Interviewer: We have an antibody Fv against a BrnT family toxin from Actinomycetota, possibly just one domain of it.

The target sequence is: MEIHSSALKHGVAVEDIEHAVRNAMVTDELDDDLRLYVGATRSASLLEVIVVVRGGKRSELAIHAKPMRKKYRRLLAGG

The starting design is: VH: EVQLVESGGGLIQPGGSLRLSCVVSGFTFSLTGMSWIRQAPGKGLEWVSVIASNGRTSYADSVKGRFTISRDSSQNTLYLQMNSLRAEDTAVYYCARGPDYFRAWGQGTLVTVSS VL: DIQMTQSPSPLSASVGDRVTITCQASQDIDNDLNWYQQKPGKAPKLLIHDTSSLQAGVPSRFSGSGSGTDFTFTISSLQPEDIATYYCQQDDDTTTTFGGGTKVEIK

Here is the predicted structure of the unmutated complex.
Amino acid sequence: MEIHSSALKHGVAVEDIEHAVRNAMVTDELDDDLRLYVGATRSASLLEVIVVVRGGKRSELAIHAKPMRKKYRRLLAGG
Amino acid sequence: EVQLVESGGGLIQPGGSLRLSCVVSGFTFSLTGMSWIRQAPGKGLEWVSVIASNGRTSYADSVKGRFTISRDSSQNTLYLQMNSLRAEDTAVYYCARGPDYFRAWGQGTLVTVSS
Amino acid sequence: DIQMTQSPSPLSASVGDRVTITCQASQDIDNDLNWYQQKPGKAPKLLIHDTSSLQAGVPSRFSGSGSGTDFTFTISSLQPEDIATYYCQQDDDTTTTFGGGTKVEIK
């Protein structure tokens, strides 16, 4: 997975983005070939990461990463 | 092309049970949060339930303990099991793609709960 | 639960008019506000998500703005095919709620 510079503007380290995506707790398929991942950093804080997903072998590109918004809490807590 | 098709609605007496189905295509079902939304005749929209891609669920207080959302990813089918039905559950039930905002909707299936 | 109050309801306007619908949240919802169009006998259709992000294929005459508790949906020049009921929806917290709807009619 590649990391676009836009994904770094909230100060999240590349390795934390990769960790959160690799160990994602929640995913969602958005429009325009985008995928949402919600997962933990190496220090267990929660991130939301937006990834451009293209069919075939090139390659997921993270374009957005920031601390998880509170609206995703209901998707992490069981009902 | 994204398609969602609900079925299983009908007329039922109070206290009865129904299971709604929603067959989907045109997106990666197993990676997508799915929701049920309902609309009583002549009324507004009410969120009912969500199932996240990891299988976690949430419910509106008005249906908690009576309704169960589930999915079978091998059949691309979302379900809503409705038990202990009440007159106020009368509505068109829509399935929708999305856990937070609803990006695509089925045409709906009518559930009528009447003695 | 977060209450969503829409106004006006109903709304009458002429073709070509600028139409403005407001939605007020009972607490701060940041920019987590979405807009739907529903025509009679049809399922709702998402027009705008996250306050101002227009869905693909939605005409540019539709727009959204606001933040916090006060949000506005605008049709810059009303067309005959825009006759519908419009709903706001917050997705900020553990539940999601819709506004009561605004039925837009032609004078």

How does it sit?

Designer: All the structures and shifts in binding here come from computation, with nothing measured. H: and L: mark the antibody's heavy and light chains, each numbered sequentially, and residues without a prefix belong to the target.

The Fv spans two patches of opposite charge. One is a strand from Met25 to Asp31, acidic toward its end. CDR-H1 and CDR-H2 hydrogen-bond along it, often to its backbone, while H:Arg97 and H:Arg103 form salt bridges with Asp31 and Asp28. The other is a basic, largely helical stretch from Arg69 to Leu75, which faces several light-chain aspartates. H:Pro99 reaches both, lying against Asp28 and Leu75.

Interviewer: What happens with H:F27Y, in CDR-H1?

Designer: Predicted affinity is lower. H:Phe27 only grazes Glu29, and with tyrosine the complex has no reliable modelled arrangement, so contacts can't tell us why. The starting design remains the reference, the best so far, on which each variant is built.

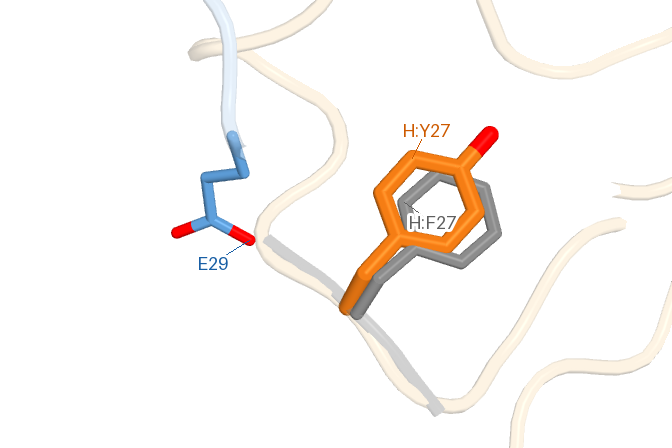
The H:F27Y change near target Glu29, with the old side chain in gray, the new one in orange and target residues in blue. Dashes in these pictures mark polar contacts in a single prediction; a bond that most other predictions lack is treated as absent in the text.

Interviewer: And L:D50P, in CDR-L2?

Designer: This gives lower predicted affinity too. L:Asp50 forms a salt bridge with Lys71. Proline has no charge to offer and also constrains the backbone. Either could matter, but the variant's placement is too uncertain to say, and the aspartate stays.

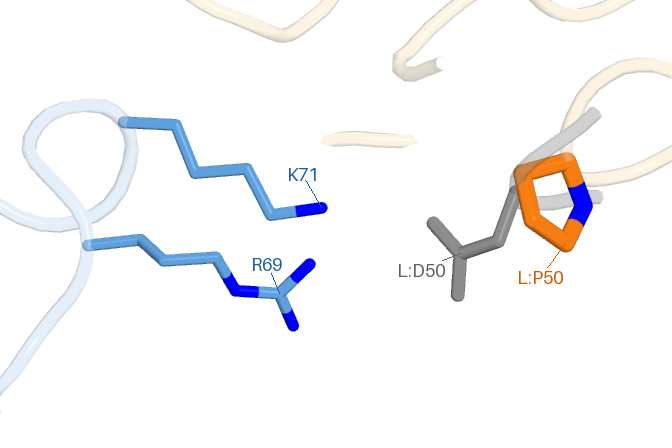
The L:D50P change, with target Arg69 and Lys71.

Interviewer: What about H:N54K, in CDR-H2?

Designer: Predicted affinity is essentially unchanged. The asparagine hydrogen-bonds to the backbone of Met25, whereas lysine rests against that residue. Contact from the longer side chain may make up for the lost bond. With nothing gained, the reference keeps asparagine.

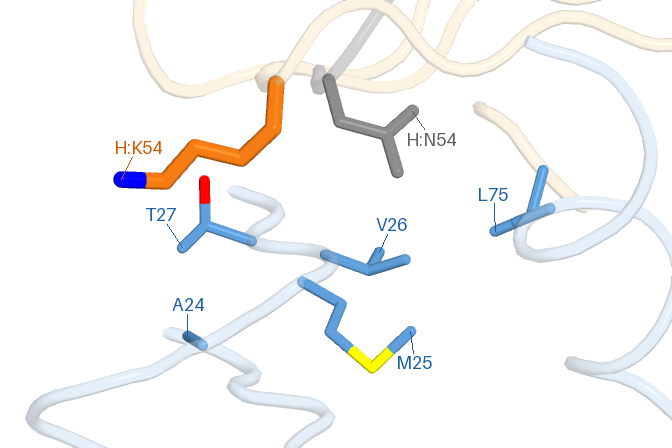
The H:N54K change, with target Ala24 through Thr27 and Leu75.

Interviewer: How does L:T96L, in CDR-L3, fare?

Designer: It has higher predicted affinity and becomes the reference. Threonine hardly reaches Arg74, but leucine settles against it. Arginine has a hydrocarbon stem beneath its charged tip, so a nonpolar partner can suit it.

Elsewhere, H:Leu31 now meets Arg35, H:Asn54 meets Val26 and L:Asp32 lies against Lys71, while H:Arg56 loses touch with Leu75. Some of the benefit may come from that wider adjustment.

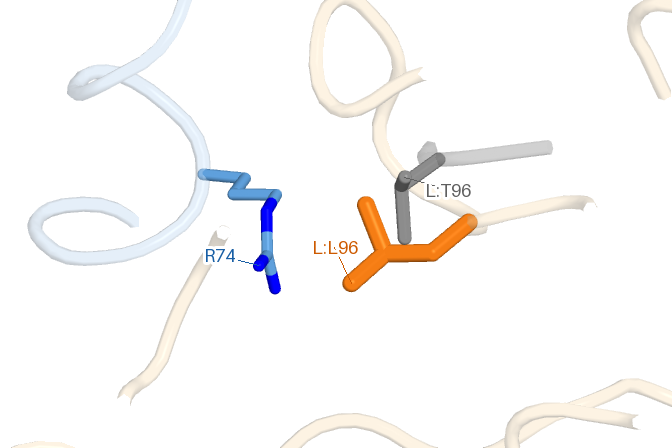
The L:T96L change beside target Arg74.

Interviewer: What does L:L96W do at the same position?

Designer: It lowers predicted affinity. Despite its size, tryptophan only brushes Lys71 and Arg74. H:Pro99 loses its backbone hydrogen bond to Arg74, and the recently gained contacts of H:Asn54 with Val26 and L:Asp32 with Lys71 go. H:Asp100 picks up contacts with Lys71 and Tyr72, and L:Thr94 bonds to Arg74, but apparently that isn't enough. I infer that the ring fits less well, and leucine stays.

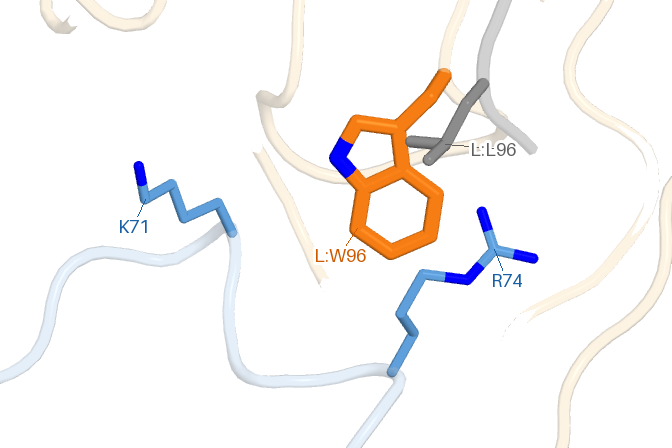
The L:L96W change, with target Lys71 and Arg74.

Interviewer: And L:D91H, also in CDR-L3?

Designer: Predicted affinity falls sharply. L:Asp91 makes a salt bridge with Lys71, which a bulkier, mostly neutral histidine would not be expected to replace. Losing that charge is a plausible cause, though the variant yields no trustworthy structure to check. It is not kept.

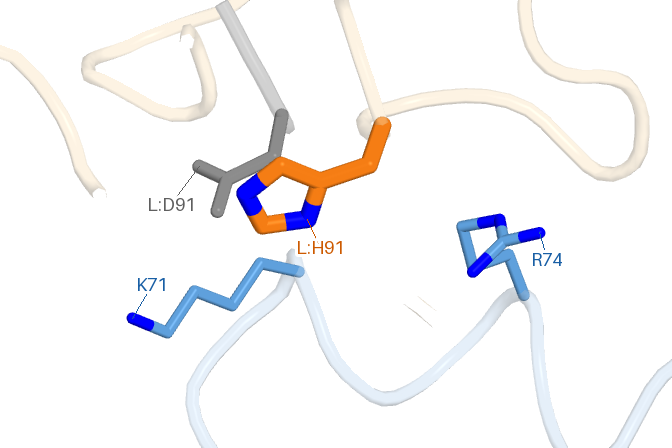
The L:D91H change, with target Lys71 and Arg74.

Interviewer: What comes of H:D100N, in CDR-H3?

Designer: Predicted affinity rises, and this is the new reference, carrying L:T96L + H:D100N. In the previous reference, the aspartate only skims Lys71, Tyr72 and Arg74. Asparagine hydrogen-bonds to the Lys71 backbone and to Arg74, and sits against Tyr72. H:Arg103 also gains a bond to the Glu29 backbone and contact with Leu30, and the L:Thr94 backbone bonds to Arg74.

Interviewer: Why would removing an acid help beside a basic patch?

Designer: The position lies between the patches. In the starting design, H:Asp100 pairs with Lys71 but is also close to the like charge of Asp28. An amide keeps nearly the same shape, avoids that repulsion and can donate a hydrogen bond to a backbone carbonyl. Those are likely reasons, though this variant can't separate them.

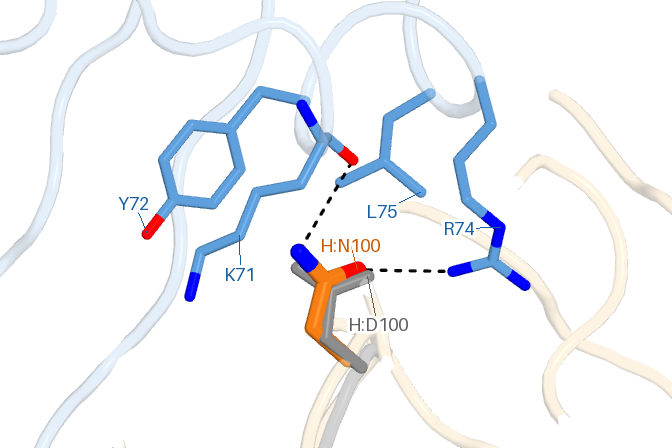
The H:D100N change, with target Lys71, Tyr72, Arg74 and Leu75.

Interviewer: How does H:F27Y do on this reference?

Designer: Here predicted affinity is much lower. Phenylalanine has a marginal contact with Glu29, and tyrosine makes no consistent contact with the target. H:Leu31 comes against Glu29, but H:Thr28 loses a hydrogen bond to it, and H:Arg97 loses its salt bridge with Asp31. Since tyrosine does worse in both backgrounds, I suspect phenylalanine supports the loop's shape in a way the added hydroxyl disturbs. Phenylalanine stays.

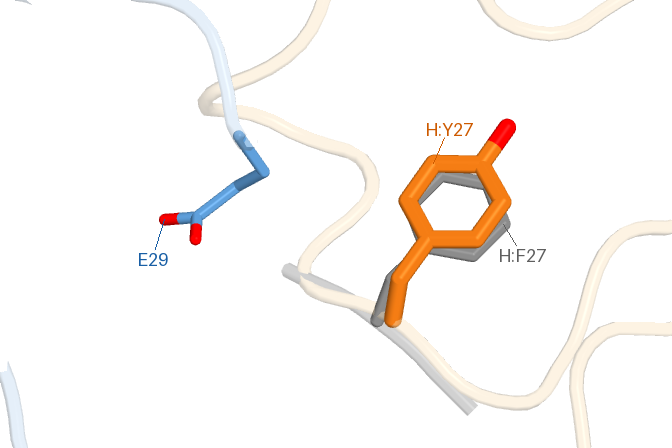
The H:F27Y change on the updated reference, near target Glu29.

Interviewer: What about L:L96F?

Designer: The result is a large drop in predicted affinity. Phenylalanine lies against Arg74 just as leucine does, and new contacts appear: H:Trp47 with Arg74, H:Asn54 with Met25 and L:Asp92 with Lys70. However, H:Asn100 loses its hydrogen bond to Arg74, and H:Asn54 leaves Val26. The rigid ring may shift the arginine away from its polar partner, so the change is dropped.

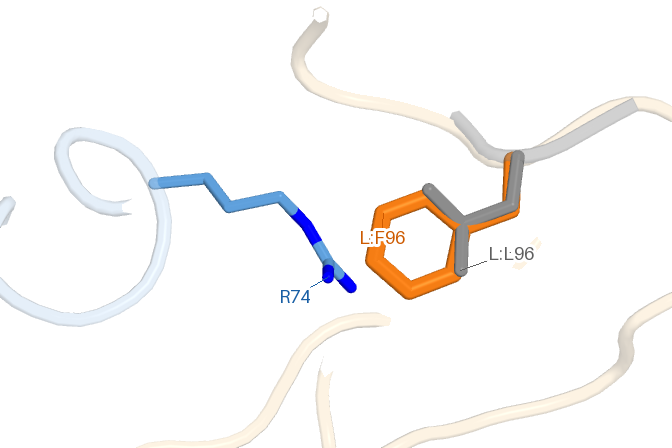
The L:L96F change beside target Arg74.

Interviewer: And H:P99Y, in CDR-H3?

Designer: Predicted affinity is far lower. Tyrosine keeps proline's contacts with Asp28 and Leu75 and the backbone bond to Arg74. It even reaches Val26 and bonds to the Thr27 backbone, while H:Arg56 meets Leu75 and H:Asn100 leans on Lys71.

Against that, H:Asn54 loses Val26, and the hydrogen bonds from H:Arg56 to the Leu76 backbone and from H:Asn100 to the Lys71 backbone disappear. Tyrosine may crowd its neighbours, or the loop may need proline's stiffness. Proline is retained.

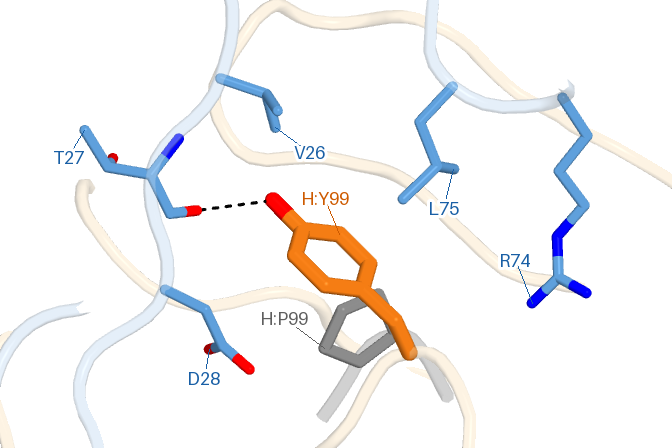
The H:P99Y change, with target Val26, Thr27, Asp28, Arg74 and Leu75.

Interviewer: Where does L:L96Y come out?

Designer: Far below the reference in predicted affinity. Tyrosine gives up leucine's contact with Arg74 and only grazes Leu75. The bond from the H:Pro99 backbone to Arg74 goes, as do the H:Asn100 bond to the Lys71 backbone and the H:Asn54 contact with Val26. Each aromatic tried here costs a hydrogen bond to Arg74, which suggests that rings disturb this corner. Leucine remains.

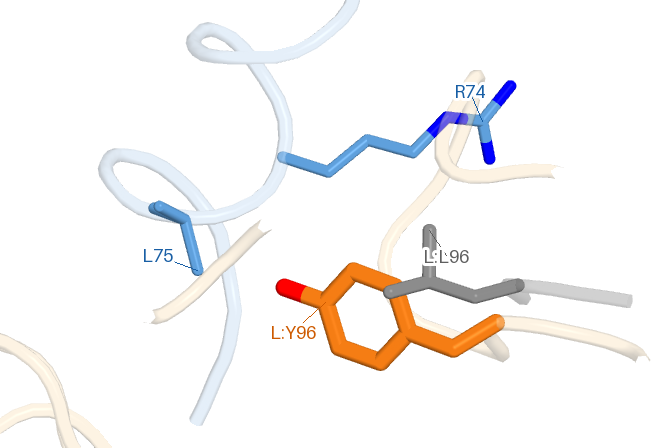
The L:L96Y change, with target Arg74 and Leu75.

Interviewer: What is the effect of H:R103K, in CDR-H3?

Designer: It lowers predicted affinity substantially. Arginine forms a salt bridge with Asp28, bonds to the Glu29 backbone and rests against Leu30. Lysine manages only a bond to the Leu30 backbone, and Asp31 loses its links to H:Arg97 and L:Gln55. The charge is the same, so the difference probably lies in arginine's broad, flat tip, which can serve several partners at once. The reference keeps it.

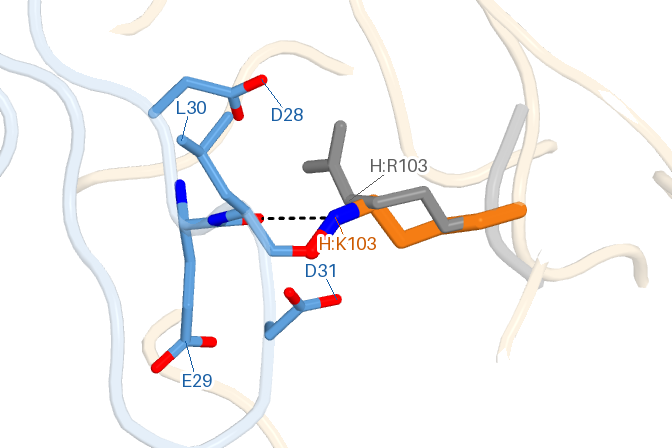
The H:R103K change, with target Asp28 through Asp31.

Interviewer: And L:D91S?

Designer: Predicted affinity is much lower. The salt bridge with Lys71 dwindles to a faint contact, and H:Asn54 loses Val26. Both small serine and larger histidine do poorly here, which points to the negative charge as what matters. Aspartate stays.

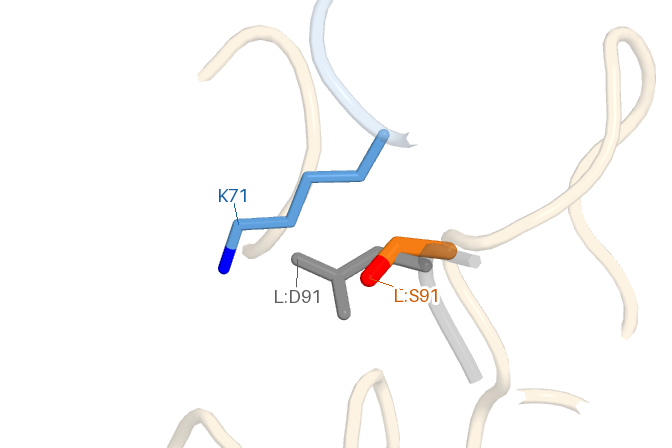
The L:D91S change beside target Lys71.

Interviewer: How about H:T32F, in CDR-H1?

Designer: Predicted affinity drops steeply. Threonine only brushes Asp28 and Glu29, whereas phenylalanine presses against both and against Thr27, and H:Arg103 gains a salt bridge with the target's Asp32. But H:Thr28 loses a hydrogen bond to Glu29, and H:Leu31 loses both its backbone pairing with Asp28 and its contact with Arg35. The ring seems to wedge the loop away from the strand, and it is not carried forward.

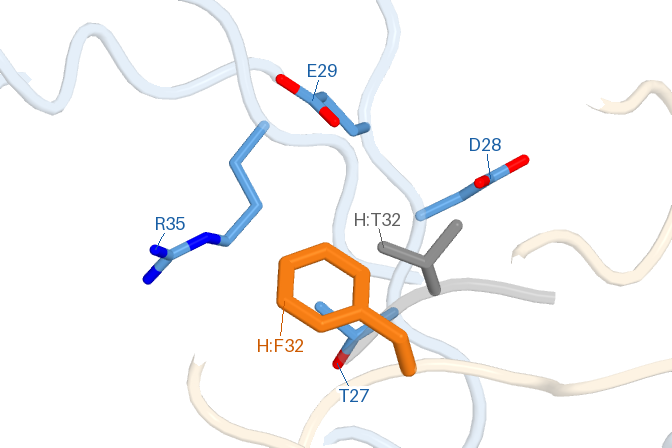
The H:T32F change, with target Thr27, Asp28, Glu29 and Arg35.

Interviewer: And H:T32S?

Designer: Predicted affinity is higher, so this becomes the reference. Serine touches Asp28 and Glu29 as lightly as threonine does, and the contacts don't explain the gain. Removing a methyl group might let the loop settle more easily, which would fit the result with phenylalanine, but that is conjecture.

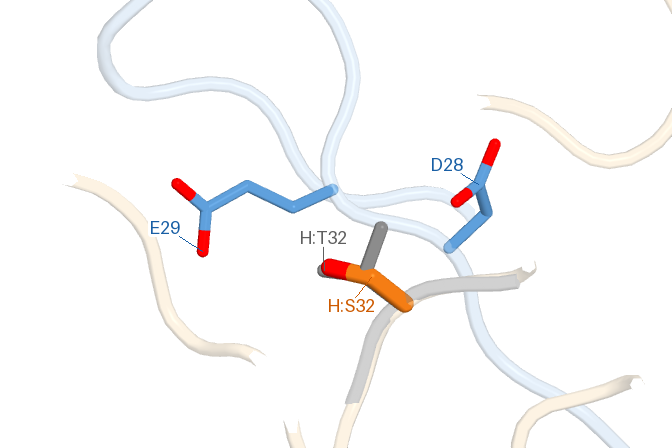
The H:T32S change, with target Asp28 and Glu29.

Interviewer: Which design is best overall?

Designer: The one carrying H:T32S + H:D100N + L:T96L. Its predicted affinity is far higher than the starting design's, and its interface is modelled with confidence.

Its sequence is: VH: EVQLVESGGGLIQPGGSLRLSCVVSGFTFSLSGMSWIRQAPGKGLEWVSVIASNGRTSYADSVKGRFTISRDSSQNTLYLQMNSLRAEDTAVYYCARGPNYFRAWGQGTLVTVSS VL: DIQMTQSPSPLSASVGDRVTITCQASQDIDNDLNWYQQKPGKAPKLLIHDTSSLQAGVPSRFSGSGSGTDFTFTISSLQPEDIATYYCQQDDDTTLTFGGGTKVEIK

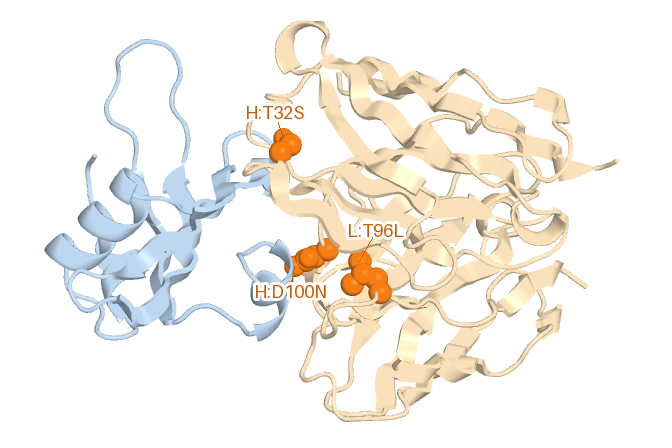
The whole final complex, with the target in pale blue, the binder in pale orange and the side chains that differ from the start as orange spheres.

Interviewer: So what does this target want from a binder?

Designer: Along the acidic strand, the predictions favor close hydrogen bonding from H:Thr28, H:Leu31, H:Gly33, H:Ser53 and H:Arg97, much of it involving backbone. They favor arginine at H:103 facing Asp28, a small serine at H:32 and phenylalanine at H:27. H:54 tolerates asparagine or lysine.

On the basic helix, they favor acids around Lys71, most clearly L:Asp91, alongside L:Asp50 and L:Asp32, with L:Asp92 pairing with Lys70. Arg74 is best served by leucine at L:96 and a neutral amide at H:100, with proline at H:99 lying between the patches.

They disfavor aromatic rings at L:96, H:99 and H:32, tyrosine at H:27, lysine at H:103, proline at L:50 and loss of the acid at L:91. In these models, extra contact from a larger side chain tends not to pay when it costs the neighbours their hydrogen bonds.